The starting design was a nanobody set against a yippee-like protein from the fern family Pteridaceae. All structures and binding effects described here were predicted by computer, and none was measured in a laboratory.

Target sequence: MEGPRIYSCSKCRSSIAFHDDIISKAFHGKKGRAYLFADVSGVDIGPKVDRPLLTGLHTVADIKCSNCHELLGWKYLKAYEVSQKYKEGKYILEKATIMKENW

Starting nanobody: DVQLVESGGGLVQAGGSLRVSCAASGRTFNIVLSGWFRQAPGKEREFVAAITLITGKTYYADSVKGRFTISRDSAKNTVYLQMNSLKPEDTAVYYCAAAEEGDYVTPEDEDLYDYWGQGTQVTVSS

Predicted starting complex, target first:
């Protein structure tokens, strides 16, 4: 209870996200389950790309750990399907790239 | 959670047609991908077809392209597989599968599907 529950980069343990910022645990990423977060920290945002995803066209950017440069997931910048706009400005972290810390 | 029930399987002569259905019930509003897989006796389960439920984009295995059509009825939470020009090689148990939220999911990868039906037998006689 004391101190926030956080997720860290599984490679270098740099702090990445708060548990309380999880929007959904039901996503799939490139390598398995992924979590949608409202906010993350300690990441570098890569170039914007337009990508035809299963839920329609999106503009996304890959995100990497600022400390060890491990690819962690992506940021949704724009969703072109109206039903998917709730993802804009939100982050996917691949479950395999993060670990629980201070739990 | 989500339950998938296939129906419409049966015995059909080569060259014939059959439509199988997959009805979804439960908490279905997070489902973004529905697919069909099949497994013949002694073989591994293989991808047949999939449809994205947001955009309606369809995907087919090469062995069924031009013969099978996947479609959906969103009001009934039901996905259909129309199978035309059936061959004995199409004989298998056909499984419906569904996946929740995801954007880098490869529709052919069965490990990415969260829910599976019990299967319906399709037998194509010569």
């Amino acid at each position: 209870m004391e101190g926030p529950r956080i997720y860290s980069c599984s490679k270098c343990r740099s702090s990445i996200a708060f548990h309380d910022d999880i929007i959904s645990k039901a996503f799939h990423g490139k390598k398995g389950r992924a979590y949608l977060f409202a906010d993350v920290s300690g990441v570098d945002i890569g170039p914007k790309v337009d990508r035809p995803l299963l839920t329609g066209l999106h503009t996304v950017a890959d995100i990497k750990c600022s400390n060890c440069h491990e690819l962690l997931g992506w940021k949704y910048l724009k969703a072109y399907e109206v039903s998917q706009k709730y993802k804009e400005g939100k982050y996917i972290l691949e479950k395999a790239t993060i670990m629980k810390e201070n739990w | 959670d989500v339950q998938l029930v296939e129906s419409g399987g049966g015995l059909v002569q080569a060259g014939g047609s059959l439509r199988v259905s997959c009805a979804a019930s439960g908490r279905t509003f997070n489902i973004v991908l529905s697919g069909w897989f099949r497994q013949a006796p002694g073989k591994e389960r293989e991808f047949v077809a999939a449809i994205t439920l947001i955009t309606g984009k369809t995907y087919y295995a090469d062995s069924v392209k031009g013969r099978f059509t996947i479609s959906r009825d969103s009001a009934k939470n039901t996905v259909y597989l129309q199978m035309n020009s059936l061959k004995p090689e199409d004989t298998a148990v056909y499984y419906c599968a569904a996946a929740e939220e995801g954007d880098y999911v490869t529709p052919e990868d069965e490990d990415l599907y969260d829910y599976w039906g019990q299967g319906t037998q399709v037998t194509v006689s010569s």

Numbering runs sequentially along each chain, without an antibody scheme. The binder's CDR3 supplied most of the interface. Its D103 reached target H28, L53, T55, Y76 and K87, while its Y104 lay against target G29, K30, R51, L53 and W74. From CDR1 and CDR2, binder V32, T52 and I54 gathered around the target loop carrying L54 and T55. Each trial made one substitution in the template, meaning the best design up to that point.

The first trial, I54F, changed a CDR2 isoleucine that rested on target T55 and E81. The variant ranked lower than the template. It could not be placed reliably on the target, perhaps because a rigid aromatic ring was too bulky for this spot.

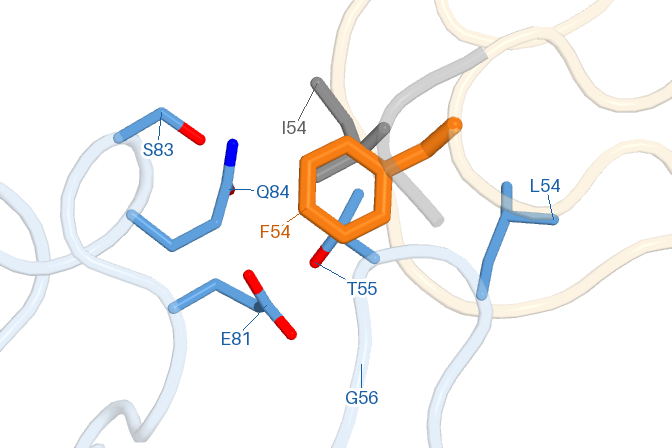
Binder I54F, with the old side chain in gray, the new one in orange and target residues including T55, E81 and Q84 in blue. Each close-up shows one of several predicted models, with close polar atoms joined by dashes; the text goes by what most predictions agree on, which may be fewer bonds.

V105L lengthened a CDR3 side chain that touched target H28 and L54. This design ranked higher and became the template. Leucine met the same partners, so its extra reach probably improved the fit against the histidine ring and the target's own leucine.

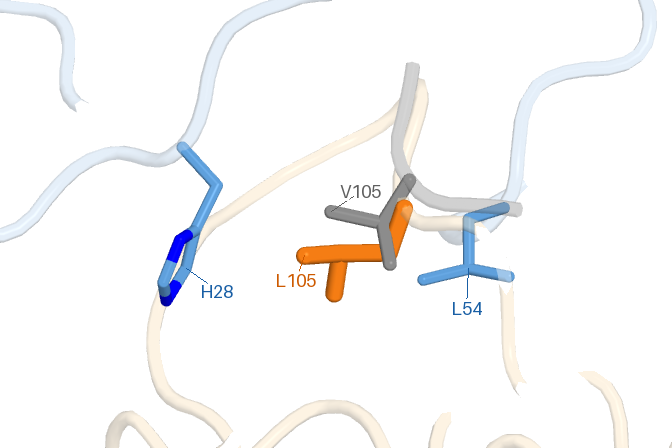
Binder V105L beside target H28 and L54.

Next, D114S replaced a CDR3 aspartate that hydrogen-bonded to target H28 and formed a salt bridge with target R33. The result ranked lower, and its binding geometry was uncertain. Serine is short and neutral, so losing the charge pairing was a likely cost.

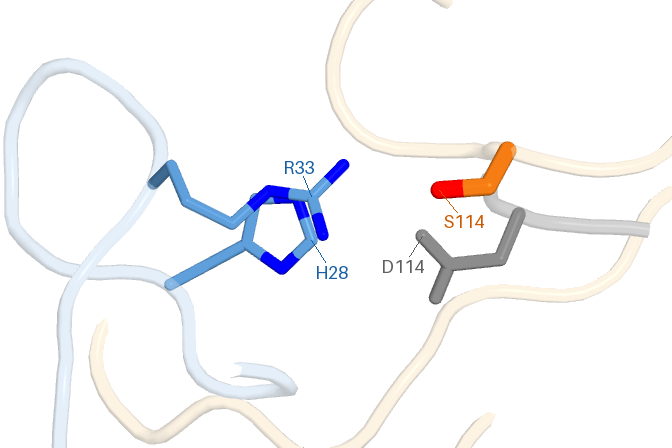
Binder D114S with target H28 and R33.

In CDR2, T52V altered a threonine lying against target L54. It ranked lower, with no dependable placement. Valine has nearly the shape of threonine but a methyl in place of the hydroxyl, which suggested that the hydroxyl mattered, although no hydrogen bond from it to the target was seen.

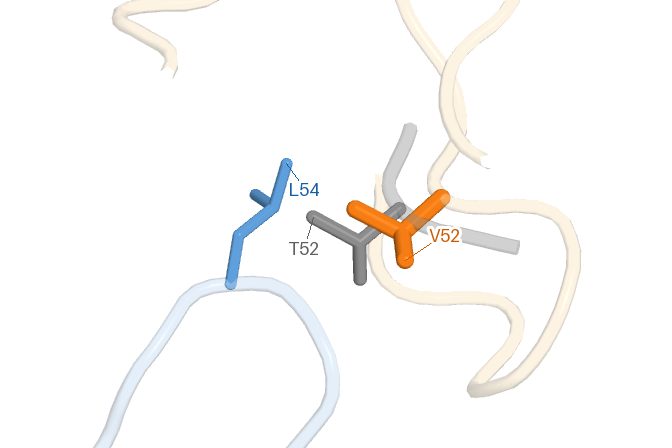
Binder T52V next to target L54.

L112W exchanged a CDR3 leucine whose contact in the template was a hydrogen bond from its backbone to target H28. The substitution ranked far higher and was carried forward. Tryptophan kept that bond and also lay against target H28, K31 and G32. Its broad ring probably covered loop surface that leucine had left exposed.

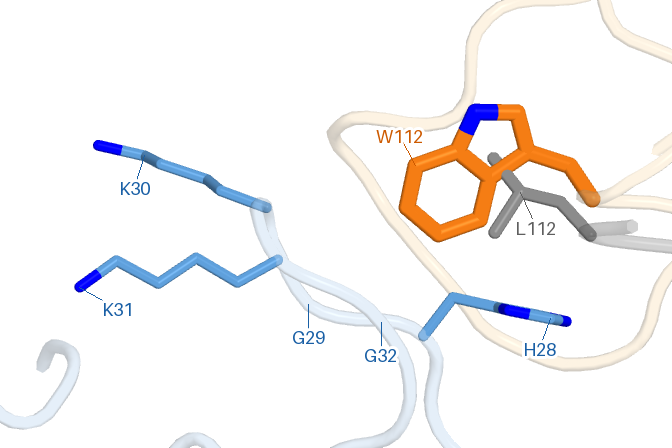
Binder L112W along the target loop from H28 to G32.

T52W put tryptophan in place of the binder threonine touching target L54. This variant ranked far lower. No clear binding arrangement emerged, plausibly because the substitution both removed the hydroxyl and crowded the target loop.

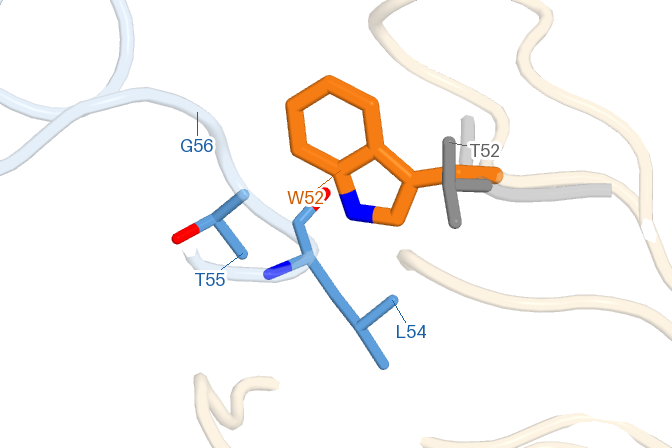
Binder T52W with target L54, T55 and G56.

D103F changed a CDR3 aspartate that sat against target L53 and T55. In the template it hydrogen-bonded to target Y76 and to the side chain and backbone of T55, paired backbones with L54, and formed a salt bridge with K87. The design ranked far lower and had no trustworthy pose. Phenylalanine has neither charge nor side-chain hydrogen bonding, so this network presumably came apart.

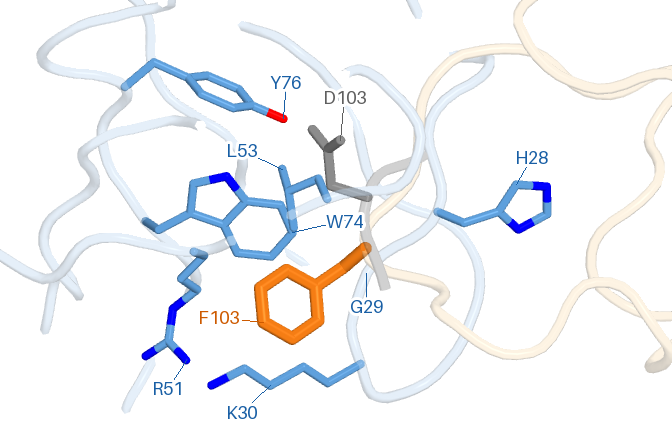
Binder D103F among target residues including H28, L53, W74 and Y76.

I54F was then tried on the template carrying L105 and W112, where the isoleucine still touched target T55 and E81. It ranked far lower. The ring contacted target T55 and Q84 but not E81, and the backbones of binder E100, E101 and D103 gained hydrogen bonds to target H28. The bulk may have shifted the binder into a poorer overall fit, despite the added bonds.

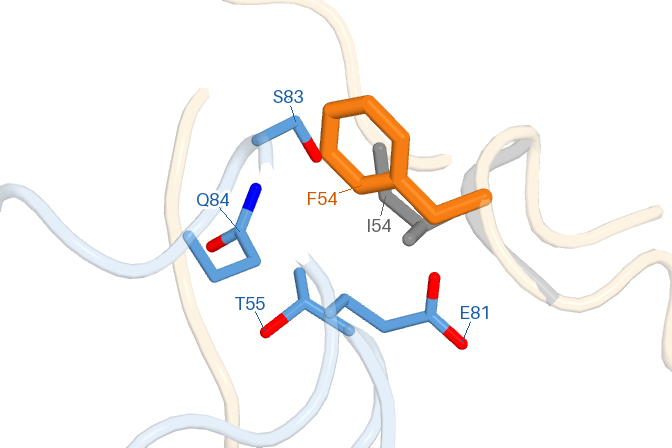
Binder I54F with target T55, E81, S83 and Q84.

D114E added a methylene to the binder aspartate that engaged target H28 and R33. The variant ranked far lower. Glutamate kept the hydrogen bond and salt bridge and also leaned on R33. Elsewhere, binder E100 reached target A26 and binder Y104 hydrogen-bonded to target R51, while binder T52 left target L54. The longer side chain may have displaced the binder, but the contacts did not clearly explain so large a drop.

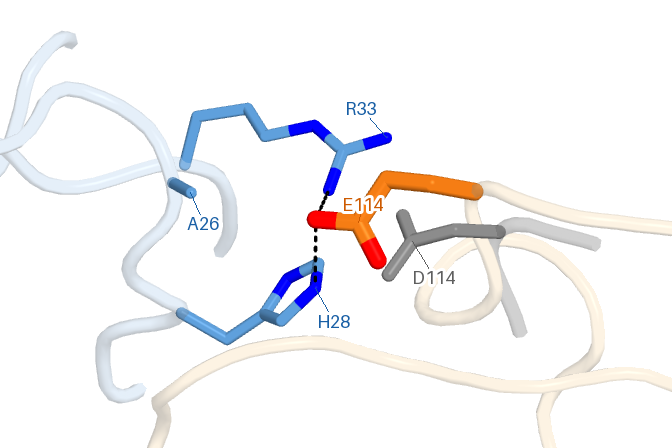
Binder D114E near target A26, H28 and R33.

With D103Y, tyrosine replaced the binder aspartate linked to target L53, L54, T55, Y76 and K87. It ranked far lower, and the binder's position was left unresolved. A hydroxyl on a large neutral ring apparently could not stand in for a compact carboxylate.

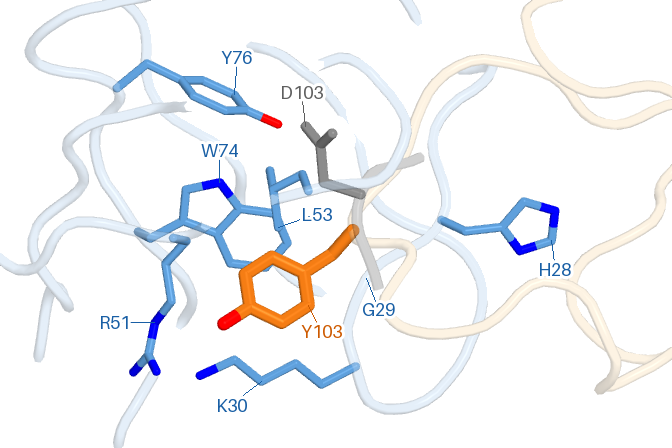
Binder D103Y with target residues including R51, L53, W74 and Y76.

E101N changed a CDR3 glutamate that touched target F27, paired backbones with H28 and hydrogen-bonded to Y86. Ranking far higher, this design became the template. Asparagine gave up the Y86 bond, kept the other contacts and added hydrogen bonding to the backbone of target A26. Binder N30 and E100 also settled against A26, and E100 formed a salt bridge with target R33. The shorter, neutral amide probably let CDR3 lie closer along the target backbone.

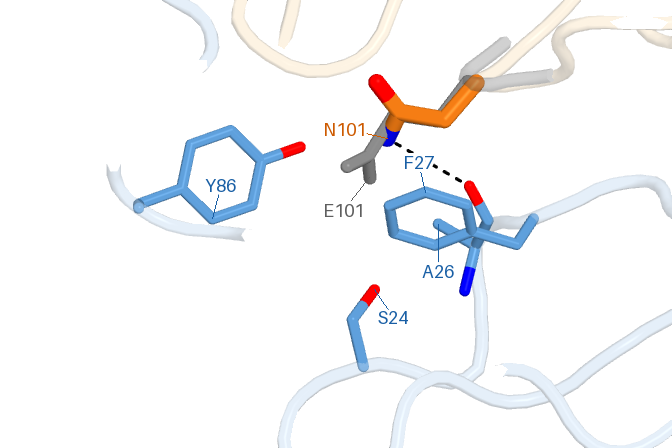
Binder E101N with target S24, A26, F27 and Y86.

I54T placed a smaller, polar residue where the binder isoleucine now touched target T55, E81 and Q84. The ranking was essentially unchanged, and the template kept isoleucine. Threonine contacted target T55 and Q84 and hydrogen-bonded to the backbone of that T55. The binder's own T55 picked up target E81, and binder N101 bonded to target Y86, while binder V32 and W112 lost target L54 and G32, respectively. Gains and losses seemed to cancel.

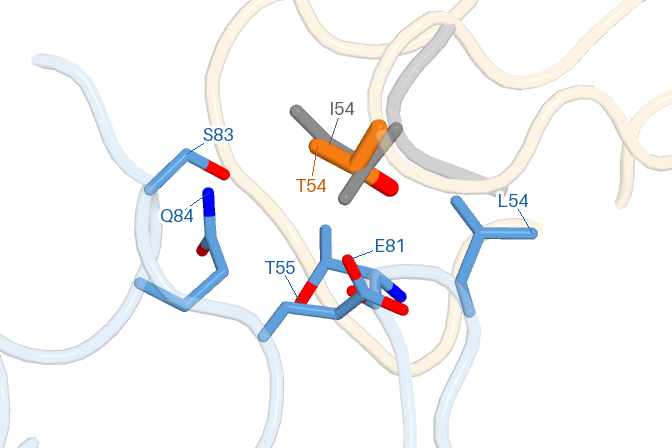
Binder I54T beside target residues including T55, E81 and Q84.

T52I gave a larger branched side chain to the binder position resting on target L54. The design ranked far lower. Isoleucine still touched L54, but binder V32 lost its contact there, and binder I54 lost target E81 and Q84. Extra bulk without the hydroxyl likely disturbed the neighboring residues.

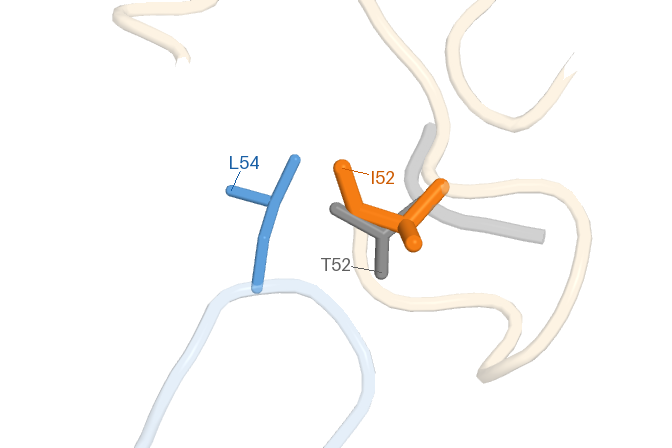
Binder T52I and target L54.

In CDR1, F29V shrank a phenylalanine that had no consistent contact with the target. It ranked about level with the template and was not kept. Valine made no lasting contact either, which probably explained the indifference.

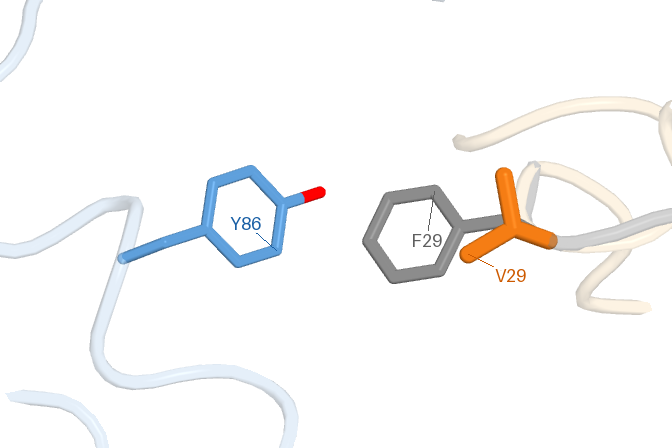
Binder F29V shown with target Y86.

D103G put glycine in place of the binder aspartate that touched target L53, hydrogen-bonded to L54, T55 and Y76, and paired its charge with K87. The variant ranked far lower, and where it sat on the target was uncertain. Glycine has no side chain to crowd its neighbors, so bulk alone could not account for the results at this position. Phenylalanine, tyrosine and glycine all lack the carboxylate, whose loss was the likely common cause.

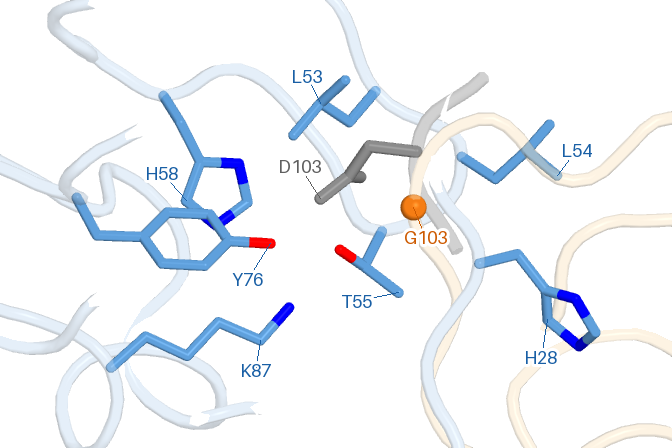
Binder D103G among target residues including L53, L54, T55, Y76 and K87.

N30R replaced a CDR1 asparagine that lay against target A26. This substitution ranked lower. Arginine only grazed A26, and binder N101 lost its backbone pairing with that residue. The long, charged side chain may have unsettled the close approach of CDR3.

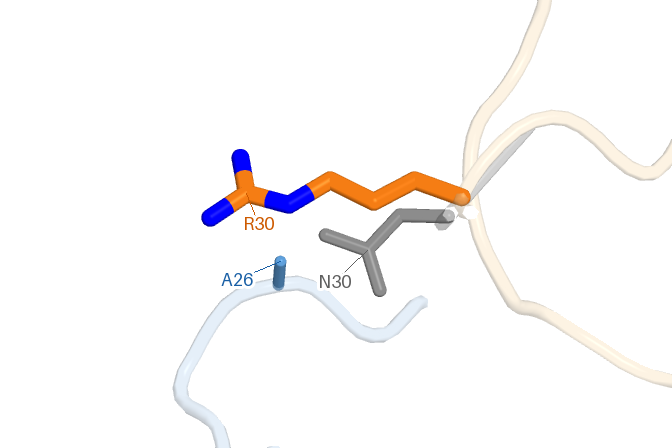
Binder N30R near target A26.

L105E introduced a carboxylate where the CDR3 leucine rested on target H28 and L54. The design ranked far lower, and no reliable placement was found for it. Valine and leucine had both offered a nonpolar surface to target L54. Glutamate probably suited that surface poorly, since a charged group pays a price for leaving water to sit beside a hydrocarbon.

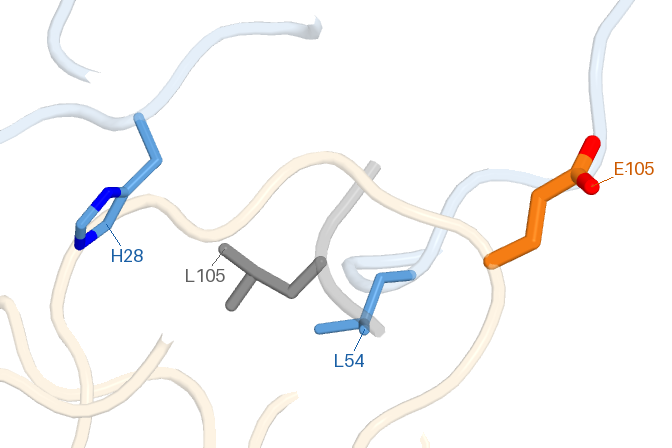
Binder L105E, laid onto the template's pose, with target H28 and L54.

The best design overall carried V105L, L112W and E101N, all in CDR3. It ranked far higher than the starting nanobody, and its interface was predicted with confidence.

Final nanobody: DVQLVESGGGLVQAGGSLRVSCAASGRTFNIVLSGWFRQAPGKEREFVAAITLITGKTYYADSVKGRFTISRDSAKNTVYLQMNSLKPEDTAVYYCAAAENGDYLTPEDEDWYDYWGQGTQVTVSS

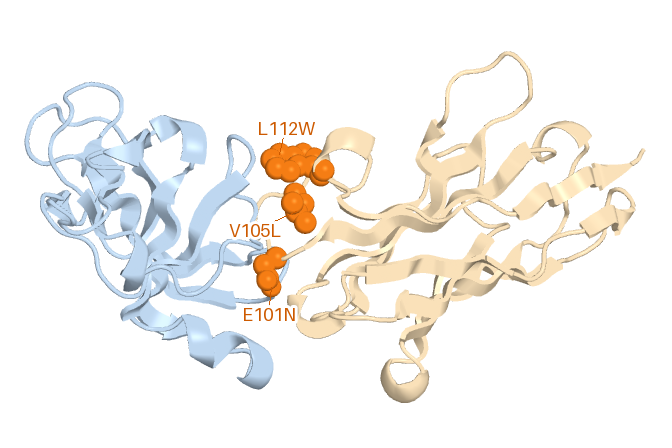
The whole final complex, with the target in pale blue, the binder in pale orange and the substituted side chains N101, L105 and W112 as orange spheres.

The predictions favored a binder whose CDR3 engaged two stretches of the target, one from A26 to R33 and the other from L53 to T55. Short polar side chains supplied much of the hydrogen bonding. Aspartate was preferred at binder position 103, facing target T55, Y76 and K87, and at position 114, facing target H28 and R33. Asparagine at binder position 101 suited the backbone of target A26, while binder E100 paired with target R33. Around these, the predictions favored leucine at binder position 105 against target H28 and L54, and a broad tryptophan ring at position 112 over target H28 and G32. Binder Y104 covered target K30, L53 and W74, though no trial tested it.

Outside CDR3, modest size was favored at the contacts: asparagine at binder position 30, threonine at 52, and either isoleucine or threonine at 54. The changes to avoid in the binder, by these predictions, were removing the carboxylate at 103 or 114, lengthening it at 114, placing a negative charge at 105, and putting a nonpolar or bulky side chain at 52, phenylalanine at 54 or arginine at 30.